# Substitutions in a minibinder against a Qipengyuania DUF1579 protein

The target is a DUF1579 domain-containing protein from Qipengyuania, or possibly one domain of it.

Target sequence: MITTSIALLFLQAASTDAPQPATPPPPPPRCEGENYEAFDFWVGEWQVTPAAGGDPIADSRIEKVSANCAIRETWMPYRGGHGTSLSAYDPQTNNWHQLWVGARPGRVFFDGGPHEGKMILTGYWGKDAQGNSQLVRMTYSVQGDGSVRQYGQASVDHGQTWTDSFDLIYRRKDAAE

Starting minibinder: RSIADLSYDEQLMRAGRWALKQLKAEGKPLADVTEEDARRLAQEFVEKNPGLKHSIQSFVQFFNRLVAARREEQ

The predicted pose of the binder on its target:
């Protein structure tokens, strides 16, 4: 039996050798609409500060890429190494996914999606001092002043109880320019 | 409050904990969990909880990560 999963994904591509119809074929679907645009509030040039206050800790550039099918963060802390993430809505899973790769070996996969006007992404990231895996939940929300809060929580019991982890405020740099 | 009203991640975490409980009741150690187990349990969870936002595939993907995380705690 042939695996039809890839064949189904490219059924229209497999027909590219067929004679053209009397009208041109429709353009390919675009990554637009409510599901694809749910994280657009994060797009921008940002300076990032801990929510508790103090000096900024990083610059972050967040761009729509891949014909608007994904959002890329370039995380540029003033101390330490840079990191990169790619976030996208996947219609096959009907959820959002993010791959994070920092300046250390390994990667983090996050899964989630929009909920009540926020973006919530959750994934296993590291271990606590006792060797328990940490499930990290990141909640992104637009603040009243147009900044974006990234609120991080961690669970060592696979999502039953949570403690605060990191809490960051993204403020647009274009207002300073 | 219906499970379908919860955030995406809460639905995944509840499904994962439920699936682990089922496997424990079946006497299956984590080392022996298969892709077929994950799909079966995801299907059962969706059947028991109508109106969920996500595909079977998203539950399977998260559950595989949960199992991997649990295995690494040893």
């Amino acid at each position: 039996m042939i695996t039809t999963s890839i064949a189904l994904l490219f059924l229209q591509a497999a027909s590219t050798d067929a004679p053209q119809p009397a009208t041109p074929p429709p353009p390919p679907p675009r990554c637009e609409g409510e599901n694809y645009e749910a994280f657009d509030f994060w797009v921008g040039e940002w300076q990032v500060t801990p929510a508790a206050g103090g000096d900024p800790i990083a610059d972050s550039r967040i761009e729509k890429v891949s014909a608007n099918c994904a959002i890329r963060e370039t995380w540029m802390p003033y101390r330490g190494g840079h990191g990169t993430s790619l976030s996208a809505y996947d219609p096959q899973t009907n959820n959002w996914h993010q791959l994070w790769v920092g300046a250390r070996p390994g990667r983090v996969f996050f899964d989630g999606g929009p909920h009540e006007g926020k973006m919530i992404l959750t994934g296993y990231w590291g271990k606590d001092a006792q060797g328990n895996s940490q499930l990290v939940r990141m909640t992104y929300s637009v603040q009243g002043d147009g900044s974006v809060r990234q609120y991080g929580q961690a669970s060592v019991d696979h999502g039953q109880t949570w403690t605060d982890s990191f809490d960051l405020i993204y403020r647009r740099k274009d207002a300073a320019e | 409050r219906s499970i379908a009203d919860l955030s995406y991640d809460e639905q995944l975490m509840r499904a994962g904990r439920w699936a682990l409980k089922q496997l424990k009741a079946e006497g299956k150690p984590l080392a022996d969990v298969t892709e077929e187990d994950a799909r079966r349990l995801a299907q059962e969870f969706v059947e028991k909880n109508p109106g969920l936002k996500h595909s079977i595939q998203s539950f399977v993907q998260f559950f595989n990560r949960l199992v991997a995380a649990r295995r690494e705690e040893q």

Every structure and outcome here is a computed prediction, not a laboratory measurement.

## Round 1: D9Y and A69G

The D9Y/A69G variant is predicted to bind far less tightly than the starting design. The model cannot place it reliably, so its contacts are unknown. In the starting design, binder D9 in helix 1 hydrogen-bonds to target T122 and forms a salt bridge with target R137, while binder A69 in helix 3 rests against target Y124. Tyrosine removes the charge, and glycine removes a methyl group and tends to destabilize helices. Either could be responsible, and the starting design remains the current lead.

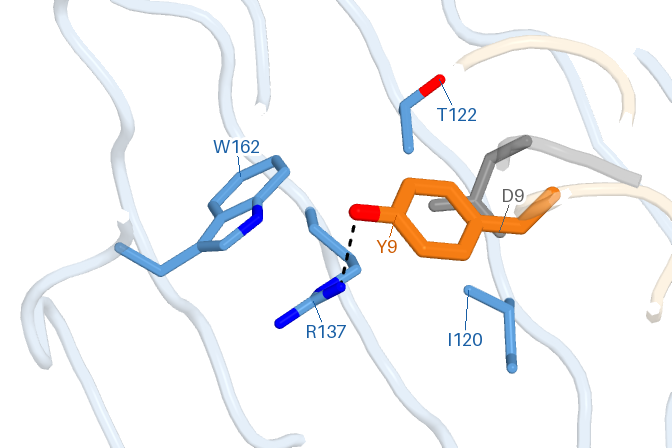
D9Y beside target I120, T122, R137 and W162, with the old side chain gray, the new one orange and target residues blue. Throughout, dashed lines are the polar contacts of just the one model drawn; some don't hold up in repeat predictions, and the text doesn't count them.

## Round 2: K53S and E73H

What K53S and E73H do to predicted binding is reduce it. Binder position 53, in helix 3, keeps its backbone hydrogen bond to target N94. Further along that helix, E73 hydrogen-bonds to target H158 and the backbone of target S133, whereas histidine gives these up for a bond to target N132. The carboxylate may suit these donors better, though the pair is not separated. Neither substitution is kept.

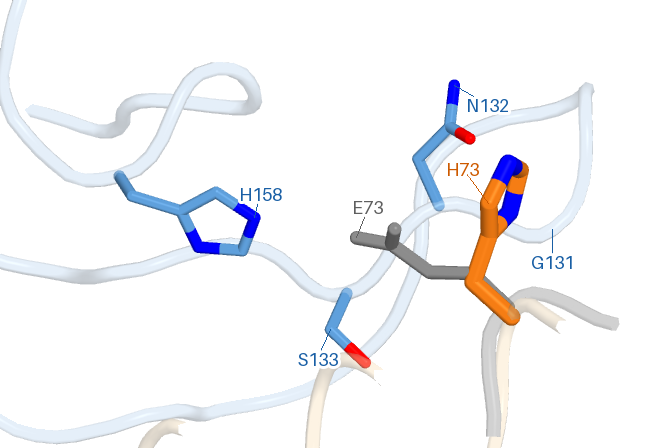
E73H with target G131, N132, S133 and H158.

## Round 3: H54K

From what the model says, H54K likely enhances binding. In helix 3, the histidine only grazes target T93, N94 and N95. Lysine lies against target N94 and hydrogen-bonds to its backbone, probably because a long, flexible donor reaches where the ring cannot. This variant becomes the current lead.

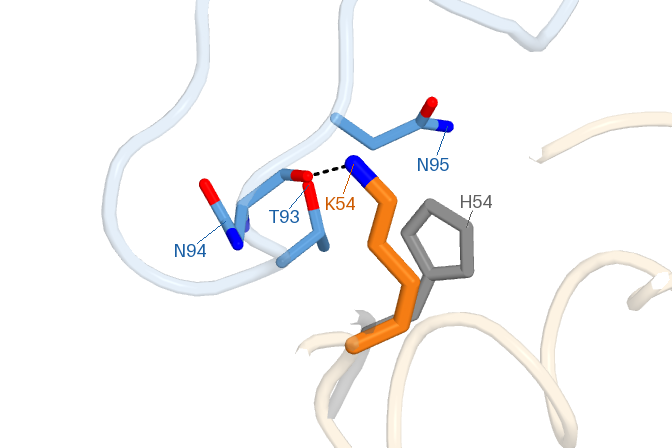
H54K with target T93, N94 and N95.

## Round 4: S7P and Y8K

The predicted effect of S7P and Y8K is that binding gets stronger. Just before helix 1, proline retains serine's contact with target H115 and adds target I120, a suitable partner for its nonpolar ring. Binder Y8 touches only target G112 in the current lead, but lysine also meets target N95 and G113 and hydrogen-bonds to the backbone of N94.

Meanwhile, binder K53 and K54 lose their bonds to target N94, so K8 appears to take over that role. Both substitutions are carried forward and share the credit.

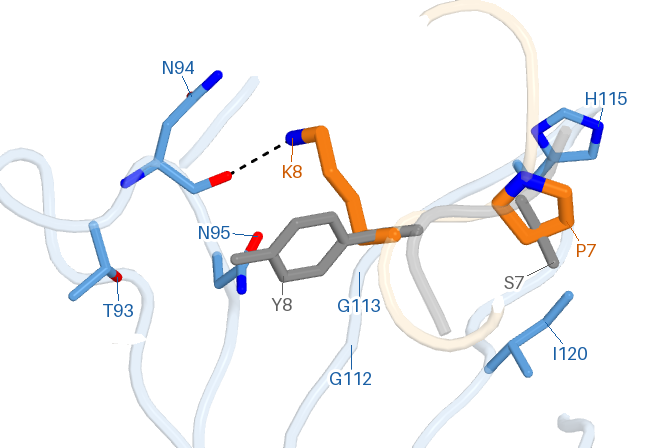
Y8K and S7P with target T93, N94, N95, G112, G113, H115 and I120.

## Round 5: L12F and E72Q

The binder is altered by L12F and E72Q, and its predicted grip loosens greatly. Like leucine, F12 in helix 1 touches target D111, and it also reaches target N95. Binder Q72 makes a backbone hydrogen bond to target K127, which E72 only brushes in the current lead.

However, binder P7 leaves target I120, K8 leaves target N95, and D9 loses its bond to target T122. The bulky ring may displace helix 1, although losing an acid near a target lysine could also matter. The pair is dropped.

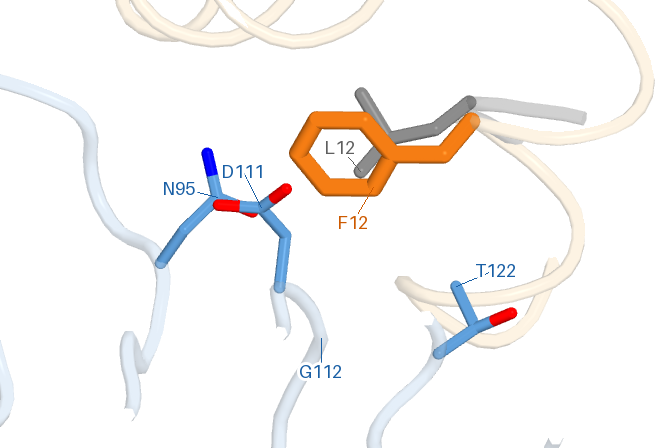
L12F with target N95, D111, G112 and T122.

## Round 6: K53L

Taken alone, K53L is expected to make binding much weaker than in the current lead. The model finds no dependable arrangement for the complex. Binder K53 has no stable target contact by now, so the contacts do not explain the result. Lysine stays.

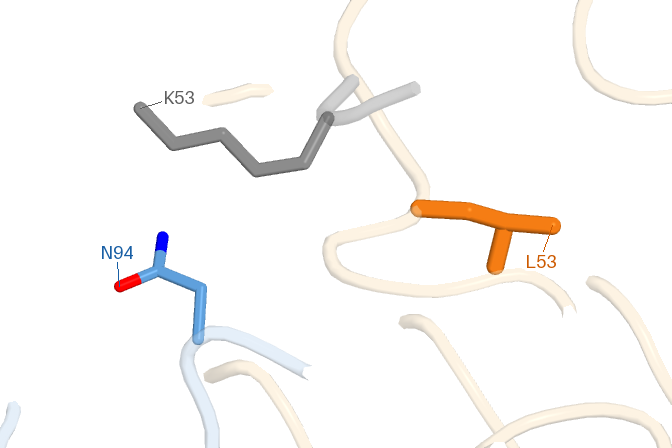
K53L laid onto the earlier design's pose, near target N94.

## Round 7: S2P and S58A

What S2P and S58A do to modelled binding is improve it. Binder position 2, in the opening loop, makes no lasting target contact as either residue. In helix 3, S58 touches target T93 and hydrogen-bonds to target N95, while alanine simply nestles against both.

The gain comes despite losing that bond and the contact between binder L66 and target H158. Alanine may stabilize the helix, or proline may stiffen the loop. Both enter the current lead.

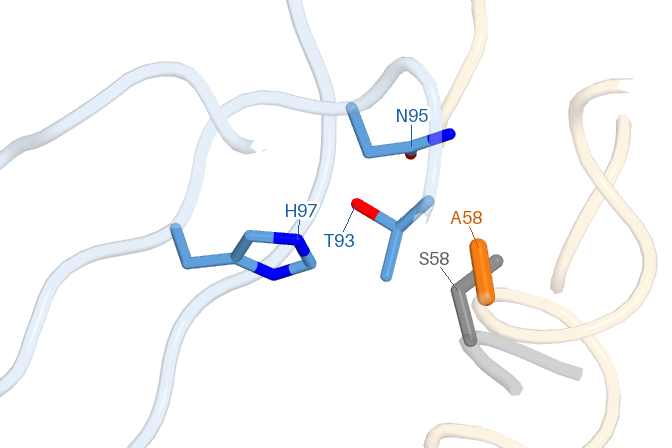
S58A with target T93, N95 and H97.

## Round 8: L12I and Q57R

From what the model says, L12I and Q57R together likely leave binding about the same. Binder I12 meets target D111 just as the equally sized leucine does. In helix 3, R57 keeps glutamine's contact with target T93 and adds a hydrogen bond to target Q92. Such a bond may earn little when water can serve the same groups. The current lead is retained.

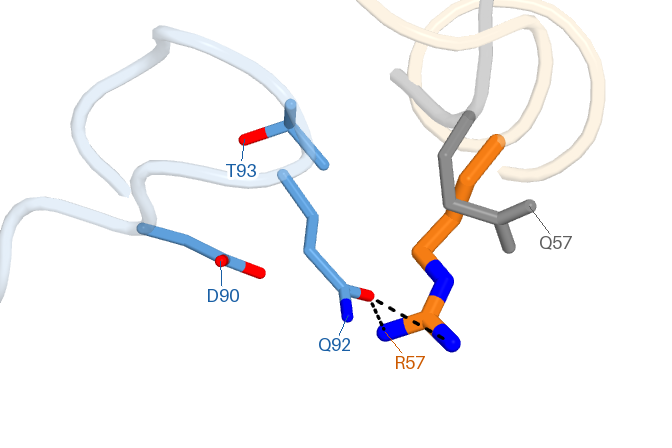
Q57R with target D90, Q92 and T93.

## Round 9: K8Y and S55A

The expected effect of K8Y and S55A is that binding gets much weaker. Restoring tyrosine at binder position 8 preserves contact with target N95 and G112, but loses target G113 and the bond to the N94 backbone. Binder position 55 only skims the target as either serine or alanine. Together with round 4, this suggests that lysine matters at position 8, though neither round isolates it. Both substitutions are discarded.

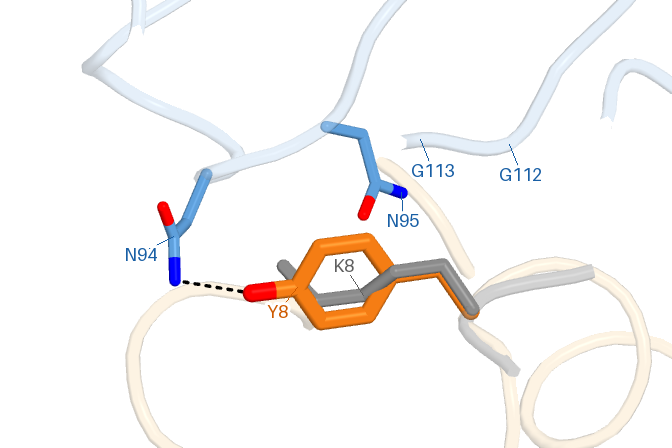
K8Y with target N94, N95, G112 and G113.

## Round 10: P7K and R17S

With P7K and R17S, the binder's grip is predicted to loosen sharply, and the position of the binder becomes uncertain. In the current lead, P7 sits against target H115 and I120, while R17 in helix 1 touches target Q160 and hydrogen-bonds to the backbone of target H158. Lysine lacks proline's rigidity and serine lacks arginine's reach, so either might contribute. Neither is adopted.

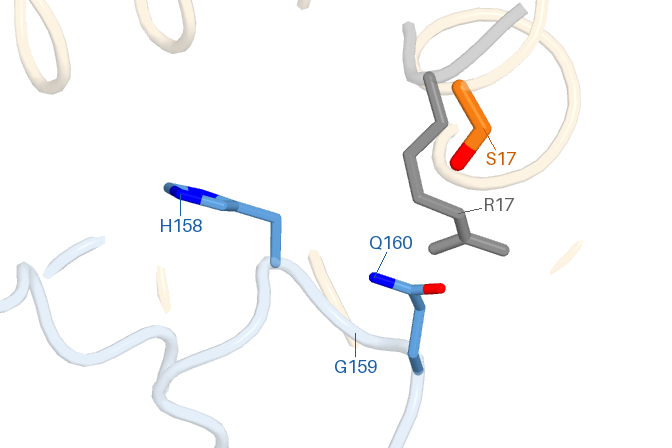
R17S laid onto the earlier design's pose, near target H158, G159 and Q160.

## Round 11: M13I and K21E

The M13I/K21E variant is predicted to bind more tightly than the current lead. In helix 1, isoleucine keeps methionine's contacts with target L135 and W162 and adds target G159. Its branched, less flexible side chain plausibly suits this hydrophobic patch. Binder position 21 has no persistent target contact before or after, though its charge reversal could act at a distance.

Binder D9 and E10 regain salt bridges with target R137, and binder R17 loses its contacts, which suggests those are dispensable. Both substitutions join the current lead.

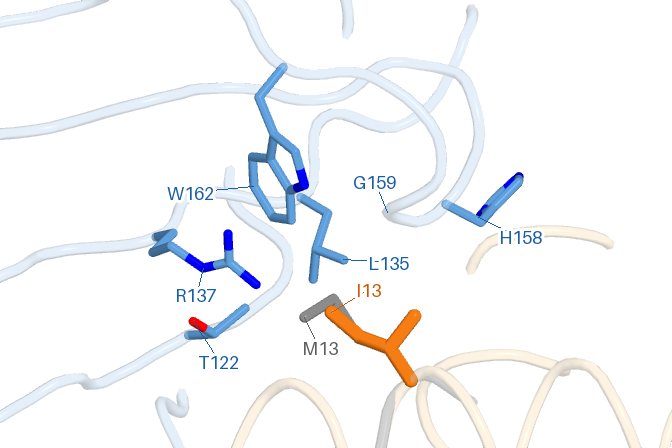
M13I with target T122, L135, R137, H158, G159 and W162.

## Round 12: D9E and L66V

What D9E and L66V do to computed binding is reduce it. Binder E9 stays against target I120 and T122, but loses aspartate's hydrogen bond to T122 and salt bridge with target R137. In helix 3, the shorter V66 still touches target Y124 but no longer reaches target H158, and binder F62 also comes away from Y124. Poorer polar geometry and thinner packing are both possible causes. The pair is set aside.

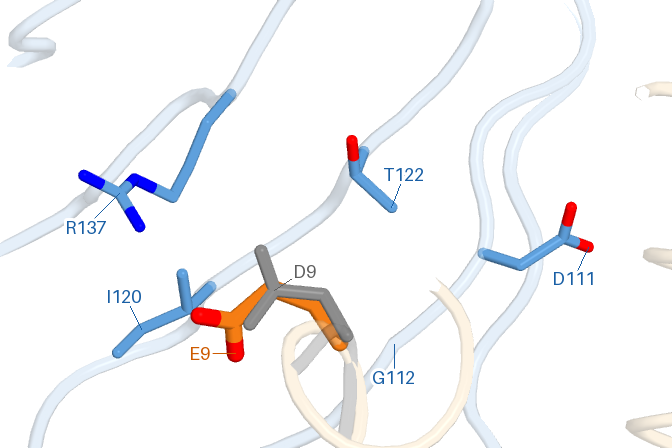
D9E with target D111, G112, I120, T122 and R137.

## Round 13: P7G and E73D

From what the model says, P7G and E73D likely diminish binding. Binder G7 trades proline's packing with target H115 and I120 for a backbone hydrogen bond to H115. Binder D73 still bonds to target S133 and gains a salt bridge with target K127, but loses target N132 and H158. Binder D9 also loses its bonds to target T122 and R137. The new polar contacts apparently fail to compensate, and the current lead stands.

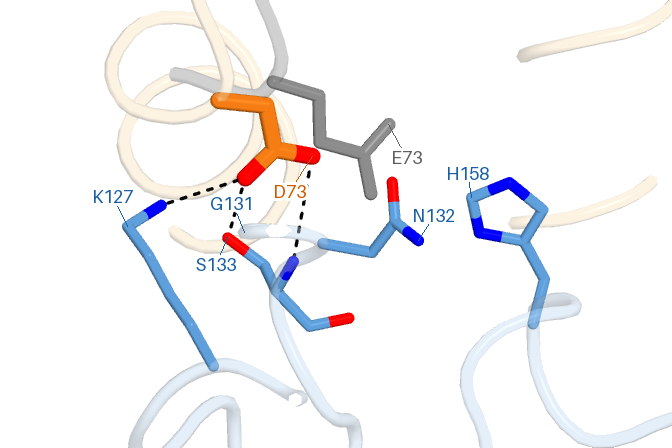
E73D with target K127, G131, N132, S133 and H158.

## Round 14: A69Q and R70I

The predicted effect of A69Q and R70I is that binding gets far weaker. Binder Q69 stays against target Y124 and hydrogen-bonds to target S133, which alanine engages through its backbone. Binder I70, like arginine, touches target H158. These local contacts do not explain the decline, but binder D9 again loses its bonds to target T122 and R137. The larger residue at position 69 may shift the whole binder. Neither substitution is kept.

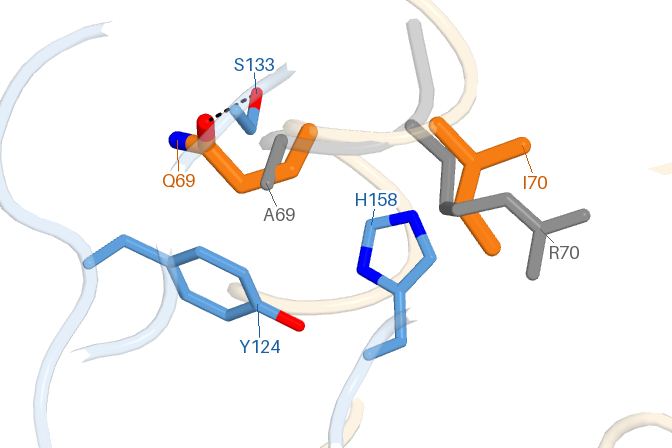
A69Q and R70I with target Y124, S133 and H158.

## Round 15: D9E and E10T

The binder is altered by D9E and E10T, and its predicted grip stays about as it was. Binder T10 gives up glutamate's salt bridge with target R137. Binder E9 forms one this time, though it again lacks the bond to target T122. An acid at position 9 may therefore suffice for R137. This also casts suspicion on L66V in round 12, without proving it responsible. The current lead is unchanged.

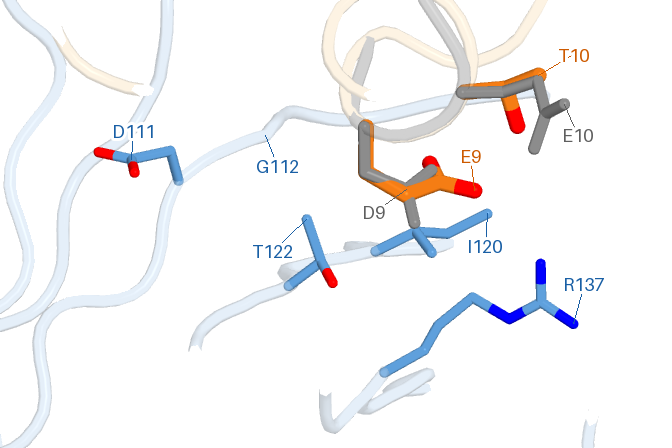
D9E and E10T with target D111, G112, I120, T122 and R137.

## The resulting design

The best design comes from round 11 and carries S2P, S7P, Y8K, M13I, K21E, H54K and S58A. It is predicted to bind far better than the starting design, with a confidently modelled interface.

Final sequence: RPIADLPKDEQLIRAGRWALEQLKAEGKPLADVTEEDARRLAQEFVEKNPGLKKSIQAFVQFFNRLVAARREEQ

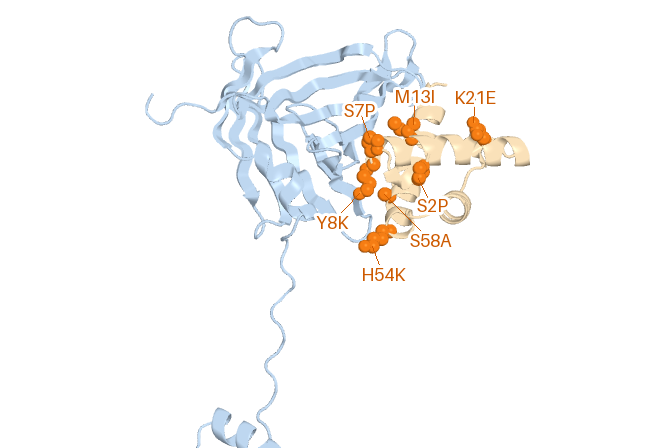
The whole final complex, with the target pale blue, the binder pale orange and side chains that differ from the start as orange spheres.

## What this target wants

In and just before binder helix 1, the predictions favor proline at 7 against target H115 and I120, and lysine at 8 reaching the backbone of target N94. They also favor an acid at 9 facing target R137, leucine or isoleucine at 12, and isoleucine at 13 against target L135 and W162.

Along binder helix 3, they favor lysine at 54 and alanine at 58 beside target residues 93 to 95. Binder F62, L66 and A69 provide nonpolar cover for target Y124, and E73 bonds to target S133 and H158. Binder R65 pairs with target D111, though it is never varied.

The predictions argue against leucine at binder position 53, the only unfavorable substitution tested alone. Paired substitutions also caution against aromatics at 8, 9 or 12, replacing P7, A69 or E73, and shortening L66. An added hydrogen bond is not enough to improve predicted binding, especially when established contacts elsewhere are lost.